Client: The target is the head-tail joining protein from Sphingomonas, and the binder is a 64-residue minibinder.
Target sequence: MGFSERRRFLVDAGFEEFGEPAEYIDVTAGTKLPVVIRRRDRDEEDRFGNVSIKSRSIIFRVRSWQVRQPQPGDLIEVSGGDLAGLYEVRPDPMLDAKGVWDCPVERRAQ
Starting binder, the first parent: PDFDYDEIVDKIEDKVEEVLDKIPDKVLPNMSDEEKEIFLKIIIKVIMKIVKHILEPLKKRKKR

Modelled complex:
């Protein structure tokens, strides 16, 4: 097993054990595909002159071999568990060194 | 520092990868390359299940 194959297998095992099943909805193409996501919270800081405002955003992590290029405006639907609901992908998804997208999301009313 | 659950899991996964990368071939001397692959995949899956069981109380605490 090569180095990149071991890394990918480890990433897959982590998503299998710690992830949640979901559906990625490509709004432009009108397609849905099953994915596994992992939730991460990210603290953010916005500055307005000398004033700093801190907020918390939700990140859904998804493997790039499931979703090649997540796009802002696409949707992720989680069917069960504490995360159940419909979420919109926000700018900007970021690809990490392990091939996993960090997708900022916002919950939408259904 | 205050880590979320997924960041803790991700850091543990990085450490597992680091440890597995340091296992030299001489530690597994009587295995073919195919047998070594199967063995390592089994170890990874076992480790992930153990990590999940160890971390499960932390996940429940955060929900409270």
């Amino acid at each position: 097993m090569g180095f990149s194959e071991r890394r990918r297998f480890l990433v897959d095992a982590g998503f299998e054990e710690f992830g949640e099943p979901a559906e990625y909805i490509d709004v432009t193409a009108g397609t849905k595909l099953p994915v596994v996501i992992r939730r991460r919270d990210r603290d953010e800081e916005d500055r307005f002159g000398n004033v700093s405002i801190k907020s918390r955003s939700i990140i859904f992590r998804v493997r790039s071999w499931q979703v090649r290029q997540p796009q802002p405006g696409d949707l992720i639907e989680v069917s069960g568990g504490d995360l159940a609901g419909l979420y919109e992908v926000r700018p900007d998804p970021m690809l990490d060194a392990k091939g996993v997208w960090d997708c900022p999301v916002e919950r939408r009313a259904q | 520092p205050d880590f979320d659950y997924d960041e803790i899991v991700d850091k543990i996964e990085d450490k597992v990868e680091e440890v597995l990368d340091k296992i030299p071939d001489k530690v597994l001397p009587n295995m073919s390359d195919e047998e070594k692959e199967i063995f390592l995949k089994i170890i990874i899956k076992v480790i992930m299940k153990i990590v999940k069981h160890i971390l499960e109380p932390l996940k429940k605490r955060k929900k409270r």
No one has measured binding here; the structures and the outcomes alike are a model's predictions.

Client: Start with D4Y/V9I/E13L. In the parent, loop residue D4 packs against the target's R40 and H-bonds to the backbone of D41. On helix 1, V9 packs on F18 and E13 forms a salt bridge with R38. Does the triple swap undermine what the parent already does well?

Consultant: Yes, it is predicted to undermine it, and the parent stays. I9 still packs on F18, but Y4 only grazes D41, and L13 makes slight contact with L10, G14 and R38. The likely cost is two acids lost beside arginines.

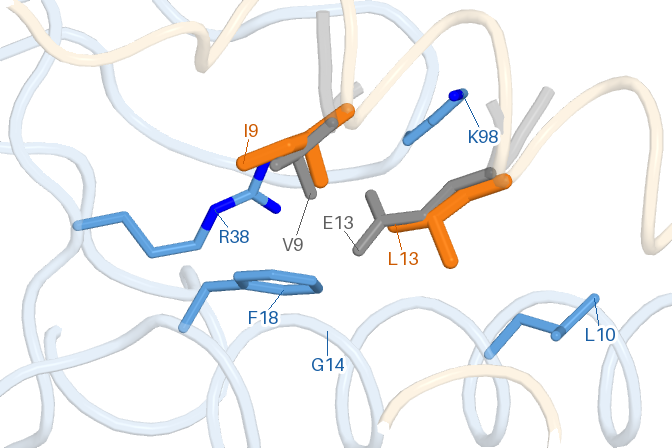
Close-up of E13L and V9I, with the old side chains gray, the new ones orange and the target's L10, G14, F18, R38 and K98 blue. Throughout, dashed lines are the polar contacts of just the one model drawn; the description keeps to bonds found in a majority of the models.

Client: Next, Y5L/D6R/D10E, all on helix 1. Y5 packs on the target's F18, D6 pairs with R38, R40 and R61, and D10 with R40, R61 and K98. Does this mutant outperform the parent at binding?

Consultant: No, it is predicted to underperform by a wide margin, so the parent stays. L5 has no lasting contact with the target. R6 finds a salt bridge with D41 but sits near R39, and E10 keeps R40 and R61 while losing K98. Putting a positive charge among arginines probably hurts.

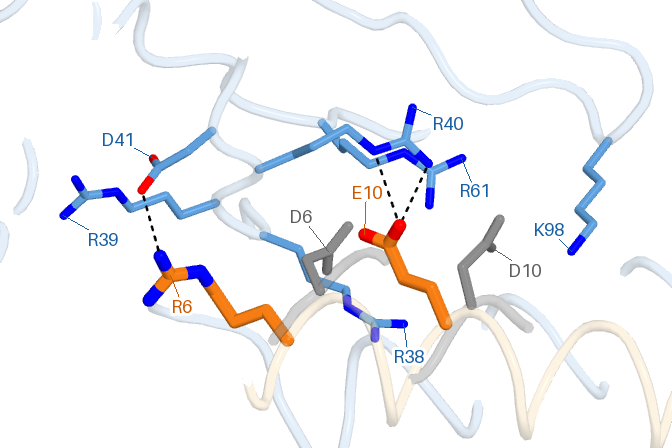
Close-up of D6R and D10E beside the target's R38, R39, R40, D41, R61 and K98.

Client: D4N/E7Q/L40V, then. D4 touches R40 and D41 as before, E7 packs on R40, and L40 on helix 2 lightly touches M1 and R6. Does it leave binding intact?

Consultant: Yes, essentially untouched in the prediction, though the parent is kept. N4 still H-bonds to the backbone of D41 without packing on R40, Q7 still packs on R40, and V40 packs on R6. E7 has no salt bridge in the parent, so its charge may matter little.

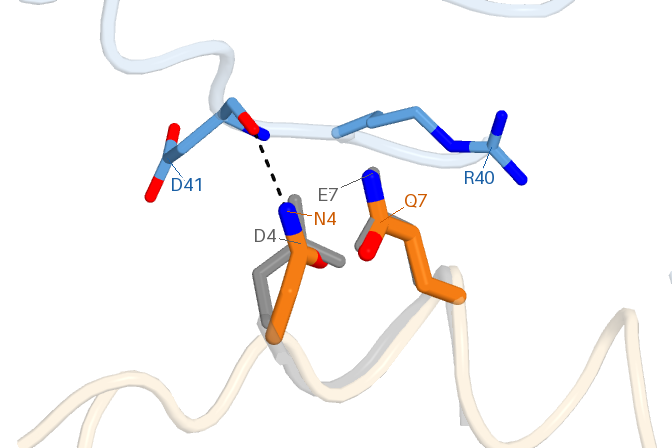
Close-up of D4N and E7Q beside the target's R40 and D41.

Client: What about E7L/L20R/K52R? E7 packs on R40, L20 makes a backbone H-bond to R6, and K52 on helix 2 packs on E17 and F18 and H-bonds to the backbone of E17. Does the mutant retain less affinity than the parent?

Consultant: Yes, it is predicted to retain far less, and the parent stands. L7 still packs on R40, and R52 gains a salt bridge with E17 but loses the backbone H-bond. R20 packs on R6 and H-bonds to its backbone, yet both carry positive charge, a plausible source of strain.

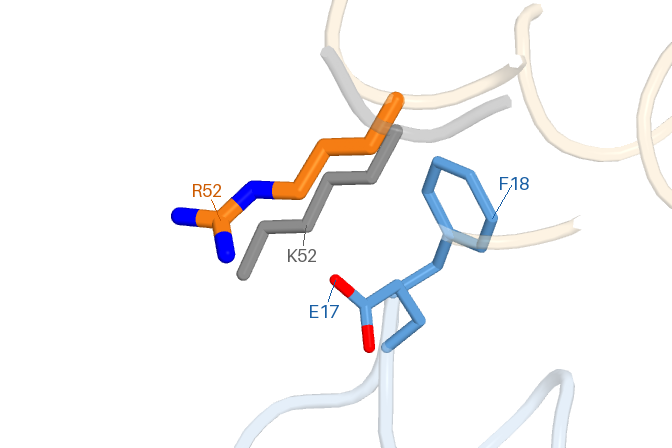
Close-up of K52R beside the target's E17 and F18.

Client: Now E7K/E37D/V51A. E7 packs on R40. On helix 2, E37 packs on M1 and H-bonds to its backbone, while V51 packs on F18. Does this undermine what the parent does well?

Consultant: No, it keeps pace in the prediction, and the parent is retained. K7 still packs on R40, D37 repeats both contacts with M1, and A51 only brushes F18. D37 keeps the acid, which probably helps explain the small effect.

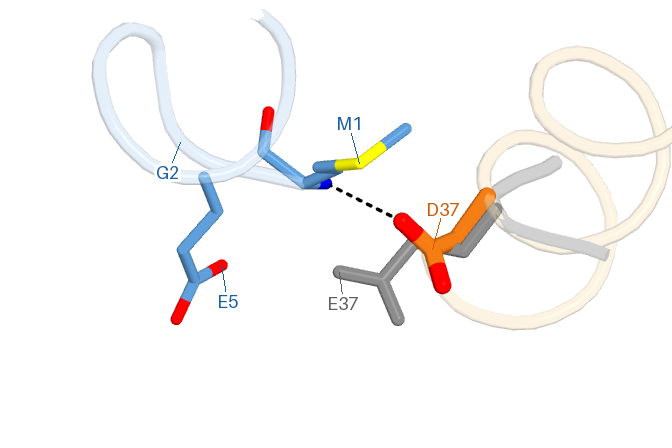
Close-up of E37D beside the target's M1, G2 and E5.

Client: D6Y/E13N/L20E is next. D6 pairs with R38, R40 and R61, E13 with R38, and L20 makes its backbone H-bond to R6. Does the mutant outperform the parent?

Consultant: No, it is expected to do far worse, so nothing carries forward. The model cannot place this mutant reliably, so new contacts can't be read. D6Y and E13N both remove negative charge facing arginines, which may be the reason.

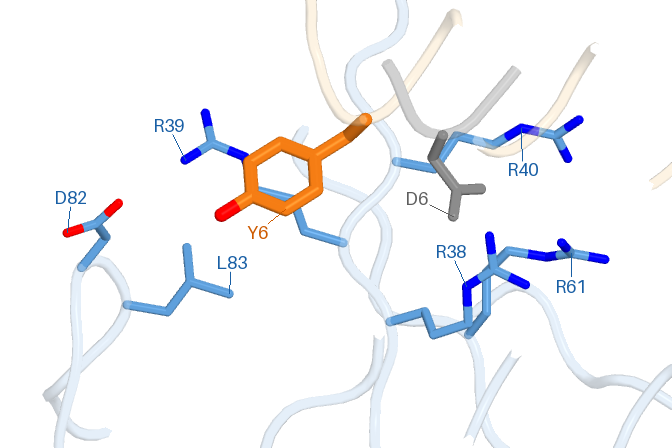
Close-up of D6Y, with the target's R38, R39, R40, R61, D82 and L83.

Client: And D10W/D14A/E17Y? These helix 1 acids pair with R40, R61 and K98 (D10), K98 (D14) and R7 (E17), and E17 also packs on L10. Does the triple swap leave binding intact?

Consultant: No, it is predicted to impair binding severely, and the parent remains. Again the modelled placement is too uncertain to give contacts. Three acids facing basic residues go at once, a likely but undivided cause.

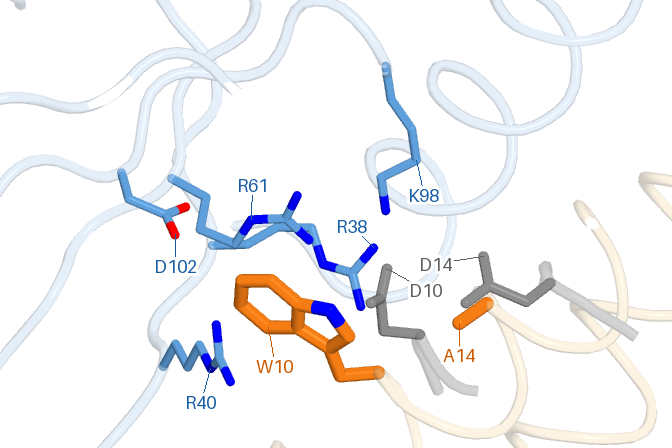
Close-up of D10W and D14A, with the target's R38, R40, R61, K98 and D102.

Client: Take E13D/K49M/K52H. E13 pairs with R38, K49 with the target's E17, and K52 packs on E17 and F18 and H-bonds to the E17 backbone. Does the mutant retain less affinity than the parent?

Consultant: Yes, much less by prediction, and the parent is kept. No dependable contacts emerge for the new residues. D13 is still an acid, though shorter, while M49 cannot form a salt bridge with E17; that lost charge may contribute.

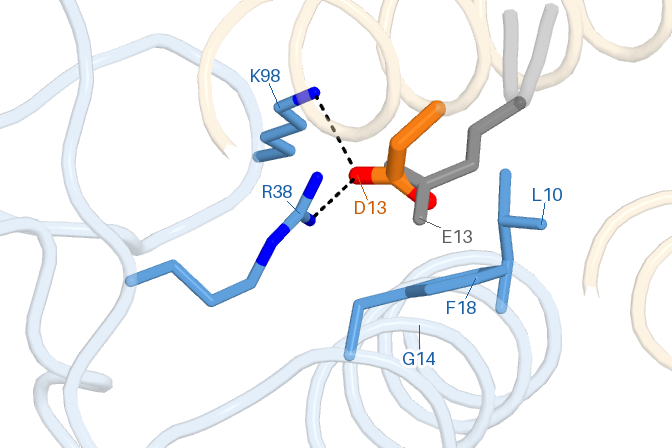
Close-up of E13D, with the target's L10, G14, F18, R38 and K98.

Client: Then D4Q/K41I/K63N. D4 touches R40 and D41, K41 packs on M1 and F9, and K63 near the tail pairs with D82. Does this undermine the parent's strengths?

Consultant: Yes, the prediction is worse, so the parent stays. Q4 has only a faint contact with D41, I41 keeps F9 but drops M1, and N63 touches nothing consistently. Neighboring K45 also loses F9 and E16. N63 has no charge to offer D82, one possible loss among several.

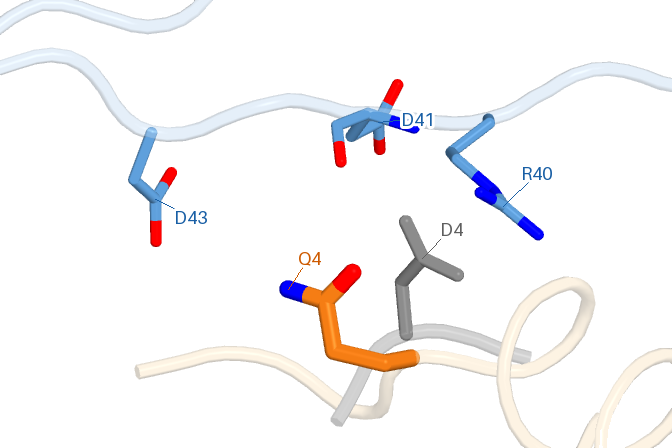
Close-up of D4Q beside the target's R40, D41 and D43.

Client: K41Q/I44T/K45L stays on helix 2. K41 packs on M1 and F9, I44 on F9 and L10, and K45 on F9 with a salt bridge to E16. Does this mutant outperform the parent?

Consultant: Yes, it is predicted to outperform it, and all three swaps carry forward in a new parent. Q41 keeps F9, T44 keeps F9 and L10, and L45 keeps F9 without the salt bridge. Binder E37 now pairs with R6. A greasy leucine suits F9, but the gain can't be assigned to one swap.

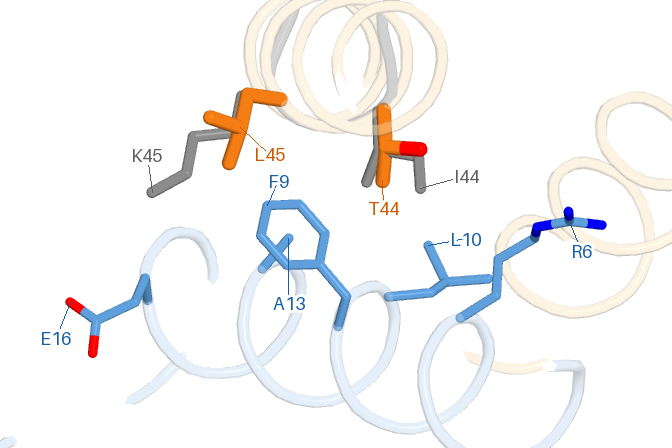
Close-up of I44T and K45L beside the target's R6, F9, L10, A13 and E16.

Client: On that parent, D10Y/E17I/E37M. D10 pairs with R40, R61 and K98. E17 pairs with R7 and packs on L10, while E37 packs on M1 and pairs with R6. Does it leave binding intact?

Consultant: No, binding is predicted to be badly impaired, and the new parent holds. The binder shifts on the target. Y10 packs on R38, R40 and R61 and H-bonds to the backbone of R39; I17 packs on L10, V11 and K98; M37 packs on E5, R6 and F9. These contacts probably don't replace three lost negative charges.

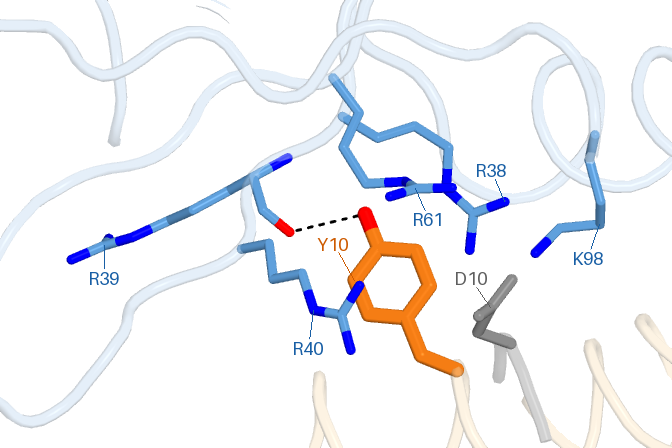
Close-up of D10Y beside the target's R38, R39, R40, R61 and K98.

Client: D2P/P24R/E37D, then. D2 and P24 have no lasting target contact, and E37 packs on M1 and pairs with R6. Does the mutant retain less affinity than the parent?

Consultant: No, it is predicted to hold more, so these swaps join the parent. P2 still touches nothing. R24 packs on R6 despite the like charge, and D37 packs on M1 and H-bonds to its backbone, giving up the R6 salt bridge. The contacts don't clearly explain the gain.

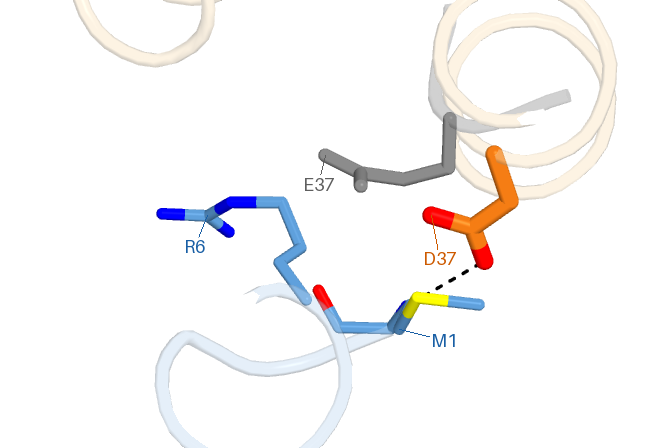
Close-up of E37D beside the target's M1 and R6.

Client: Now L20D/F39I/I42T, three positions with no steady target contact in this parent. Does changing them undermine what it does well?

Consultant: Yes, severely, by prediction, and the parent stays. D20 gains a salt bridge with R6, while I39 and T42 still don't touch the target. The new contact doesn't explain the drop; perhaps these greasy residues support the binder's own fold.

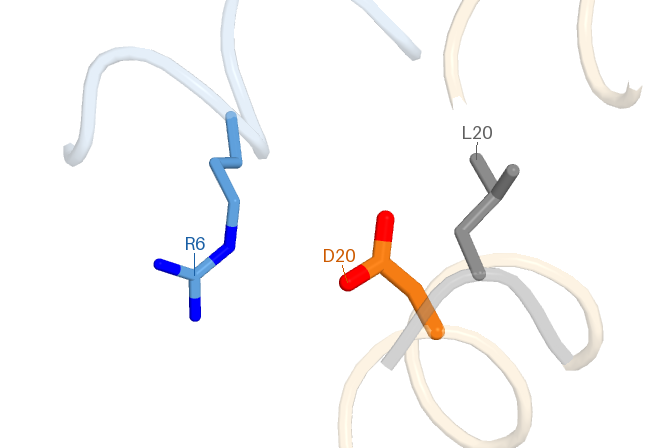
Close-up of L20D beside the target's R6.

Client: Y5K/I8Q/I47V? Y5 packs on F18; I8 and I47 have no steady target contact. Does the mutant outperform the parent?

Consultant: No, it is predicted to underperform, so the parent is unchanged. K5 still packs on F18, and Q8 and V47 remain off the target. Lysine lacks tyrosine's aromatic ring, which may make it a poorer partner for F18.

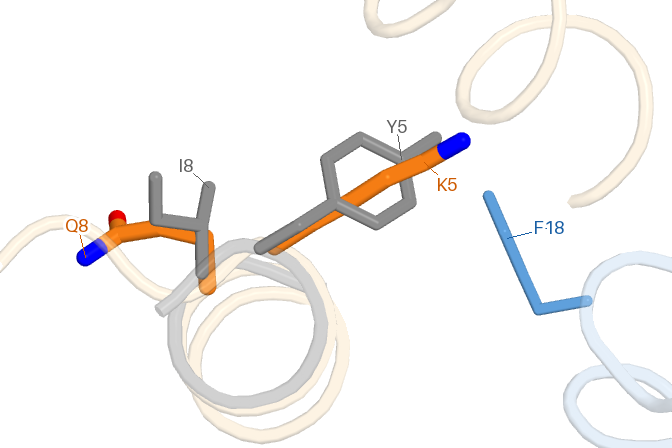
Close-up of Y5K and I8Q beside the target's F18.

Client: V16L/E17L/D33P next. V16 packs on L10, E17 packs on R7 and L10 and pairs with R7, and D33 on helix 2 touches nothing steadily. Does that leave binding intact?

Consultant: No, the model expects a large loss, and the parent stays. It gives no trustworthy placement, hence no new contacts. L17 cannot pair with R7, a possible cause, but the other two swaps may share it.

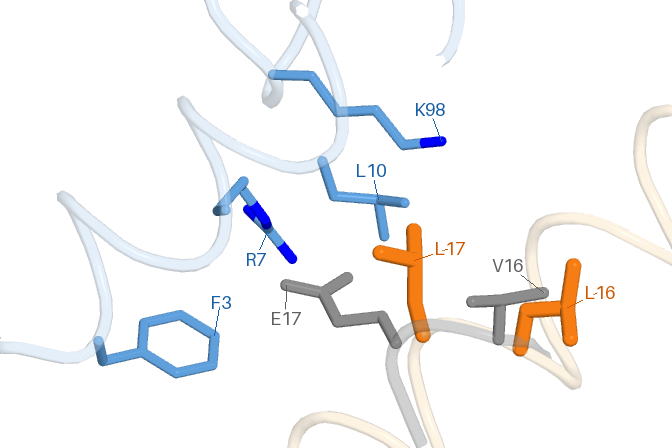
Close-up of E17L and V16L, with the variant laid onto the earlier design's pose and the target's F3, R7, L10 and K98 shown.

Client: L20D/I42T/K62L brings back two swaps with a different third. None of the old residues steadily contacts the target. Does this mutant retain less affinity than the parent?

Consultant: Yes, far less by prediction, and the parent is kept. D20 just reaches R6, T42 and L62 touch nothing steadily, and T44 loses L10. L20D/I42T now fares badly with either third swap, so polarity at one or both positions is a reasonable suspect.

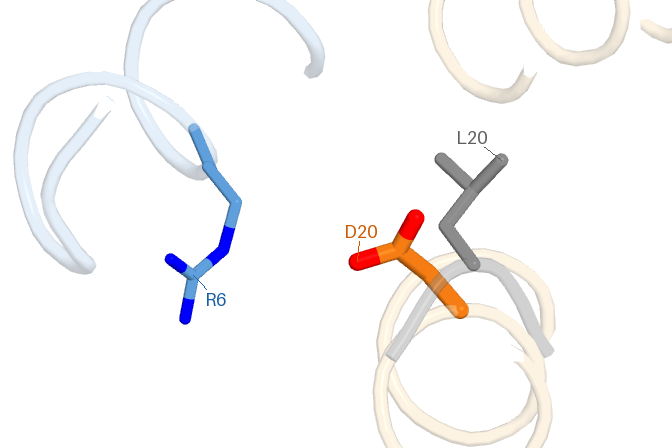
Close-up of L20D beside the target's R6.

Client: D4L/Y5D/D10H? D4 packs on R40 and H-bonds to the D41 backbone, though its charge sits near D41's. Y5 packs on F18, and D10 pairs with R40, R61 and K98. Does this undermine the parent's strengths?

Consultant: Yes, heavily, in the prediction, so the parent remains. The mutant's position on the target is unresolved. L4 and H10 give up two dependable negative charges near basic residues, a likely contributor.

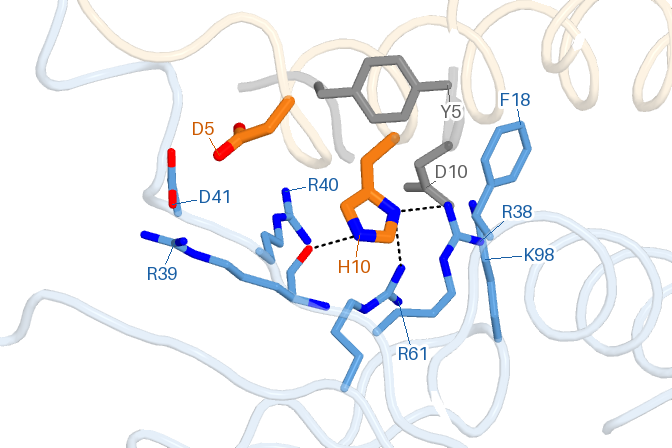
Close-up of D10H and Y5D, with the target's F18, R38, R39, R40, D41, R61 and K98.

Client: And Y5M/D6Q/Q41L? Y5 packs on F18, D6 pairs with R38, R40 and R61, and Q41 packs on M1 and F9. Does it outperform the parent?

Consultant: No, it is predicted to fall far short, and the parent stands. No reliable new contacts can be read. Q6 is similar in size to an acid but uncharged, so it cannot keep D6's salt bridges; that may be part of the loss.

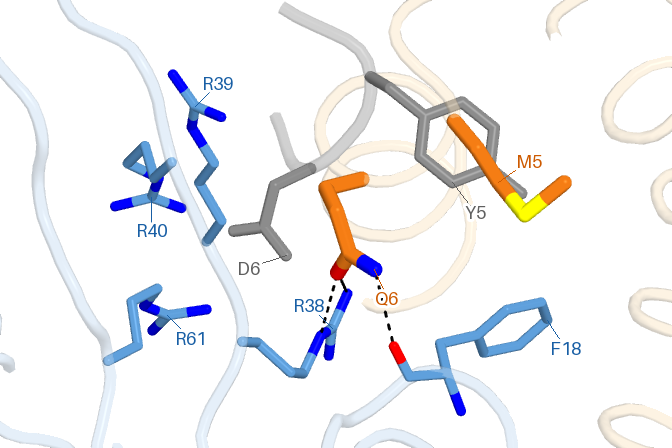
Close-up of D6Q and Y5M, with the target's F18, R38, R39, R40 and R61.

Client: Which design is best overall, then?

Consultant: The parent carrying K41Q/I44T/K45L and D2P/P24R/E37D, which is predicted to bind better than the start.
Best design: PPFDYDEIVDKIEDKVEEVLDKIRDKVLPNMSDEEKDIFLQIITLVIMKIVKHILEPLKKRKKR

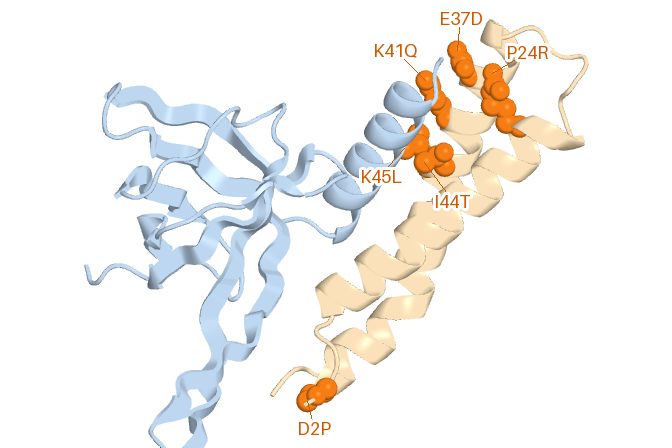
The whole final complex, with the target pale blue, the binder pale orange and the side chains that differ from the start as orange spheres.

Client: What does this target want from a binder?

Consultant: The predictions favor acids on helix 1 facing the target's basic patch: D6, D10, E13 and D14 toward R38, R40, R61 and K98, and E17 toward R7. Every mutant changing one of these is predicted to lose, even those with D10E or E13D, though always alongside other swaps. Avoid positive charge at position 6.

At position 5, keep tyrosine against F18; leucine, lysine, aspartate and methionine all appear in losing mutants. Position 4 favors a side chain that H-bonds to the D41 backbone: D4N sits in a mutant that keeps pace, while tyrosine, glutamine and leucine do not. Position 7 tolerates glutamine or lysine in such company.

On helix 2, Q41, T44 and L45 together suit M1, F9 and L10. An acid at 37 suits M1, with aspartate in the best design. Keep K49 and K52 near the target's E17, since the mutants changing them lose. Finally, leave L20 and I42 greasy: polar or charged replacements appear only in mutants predicted to be far worse, even when D20 gains a salt bridge.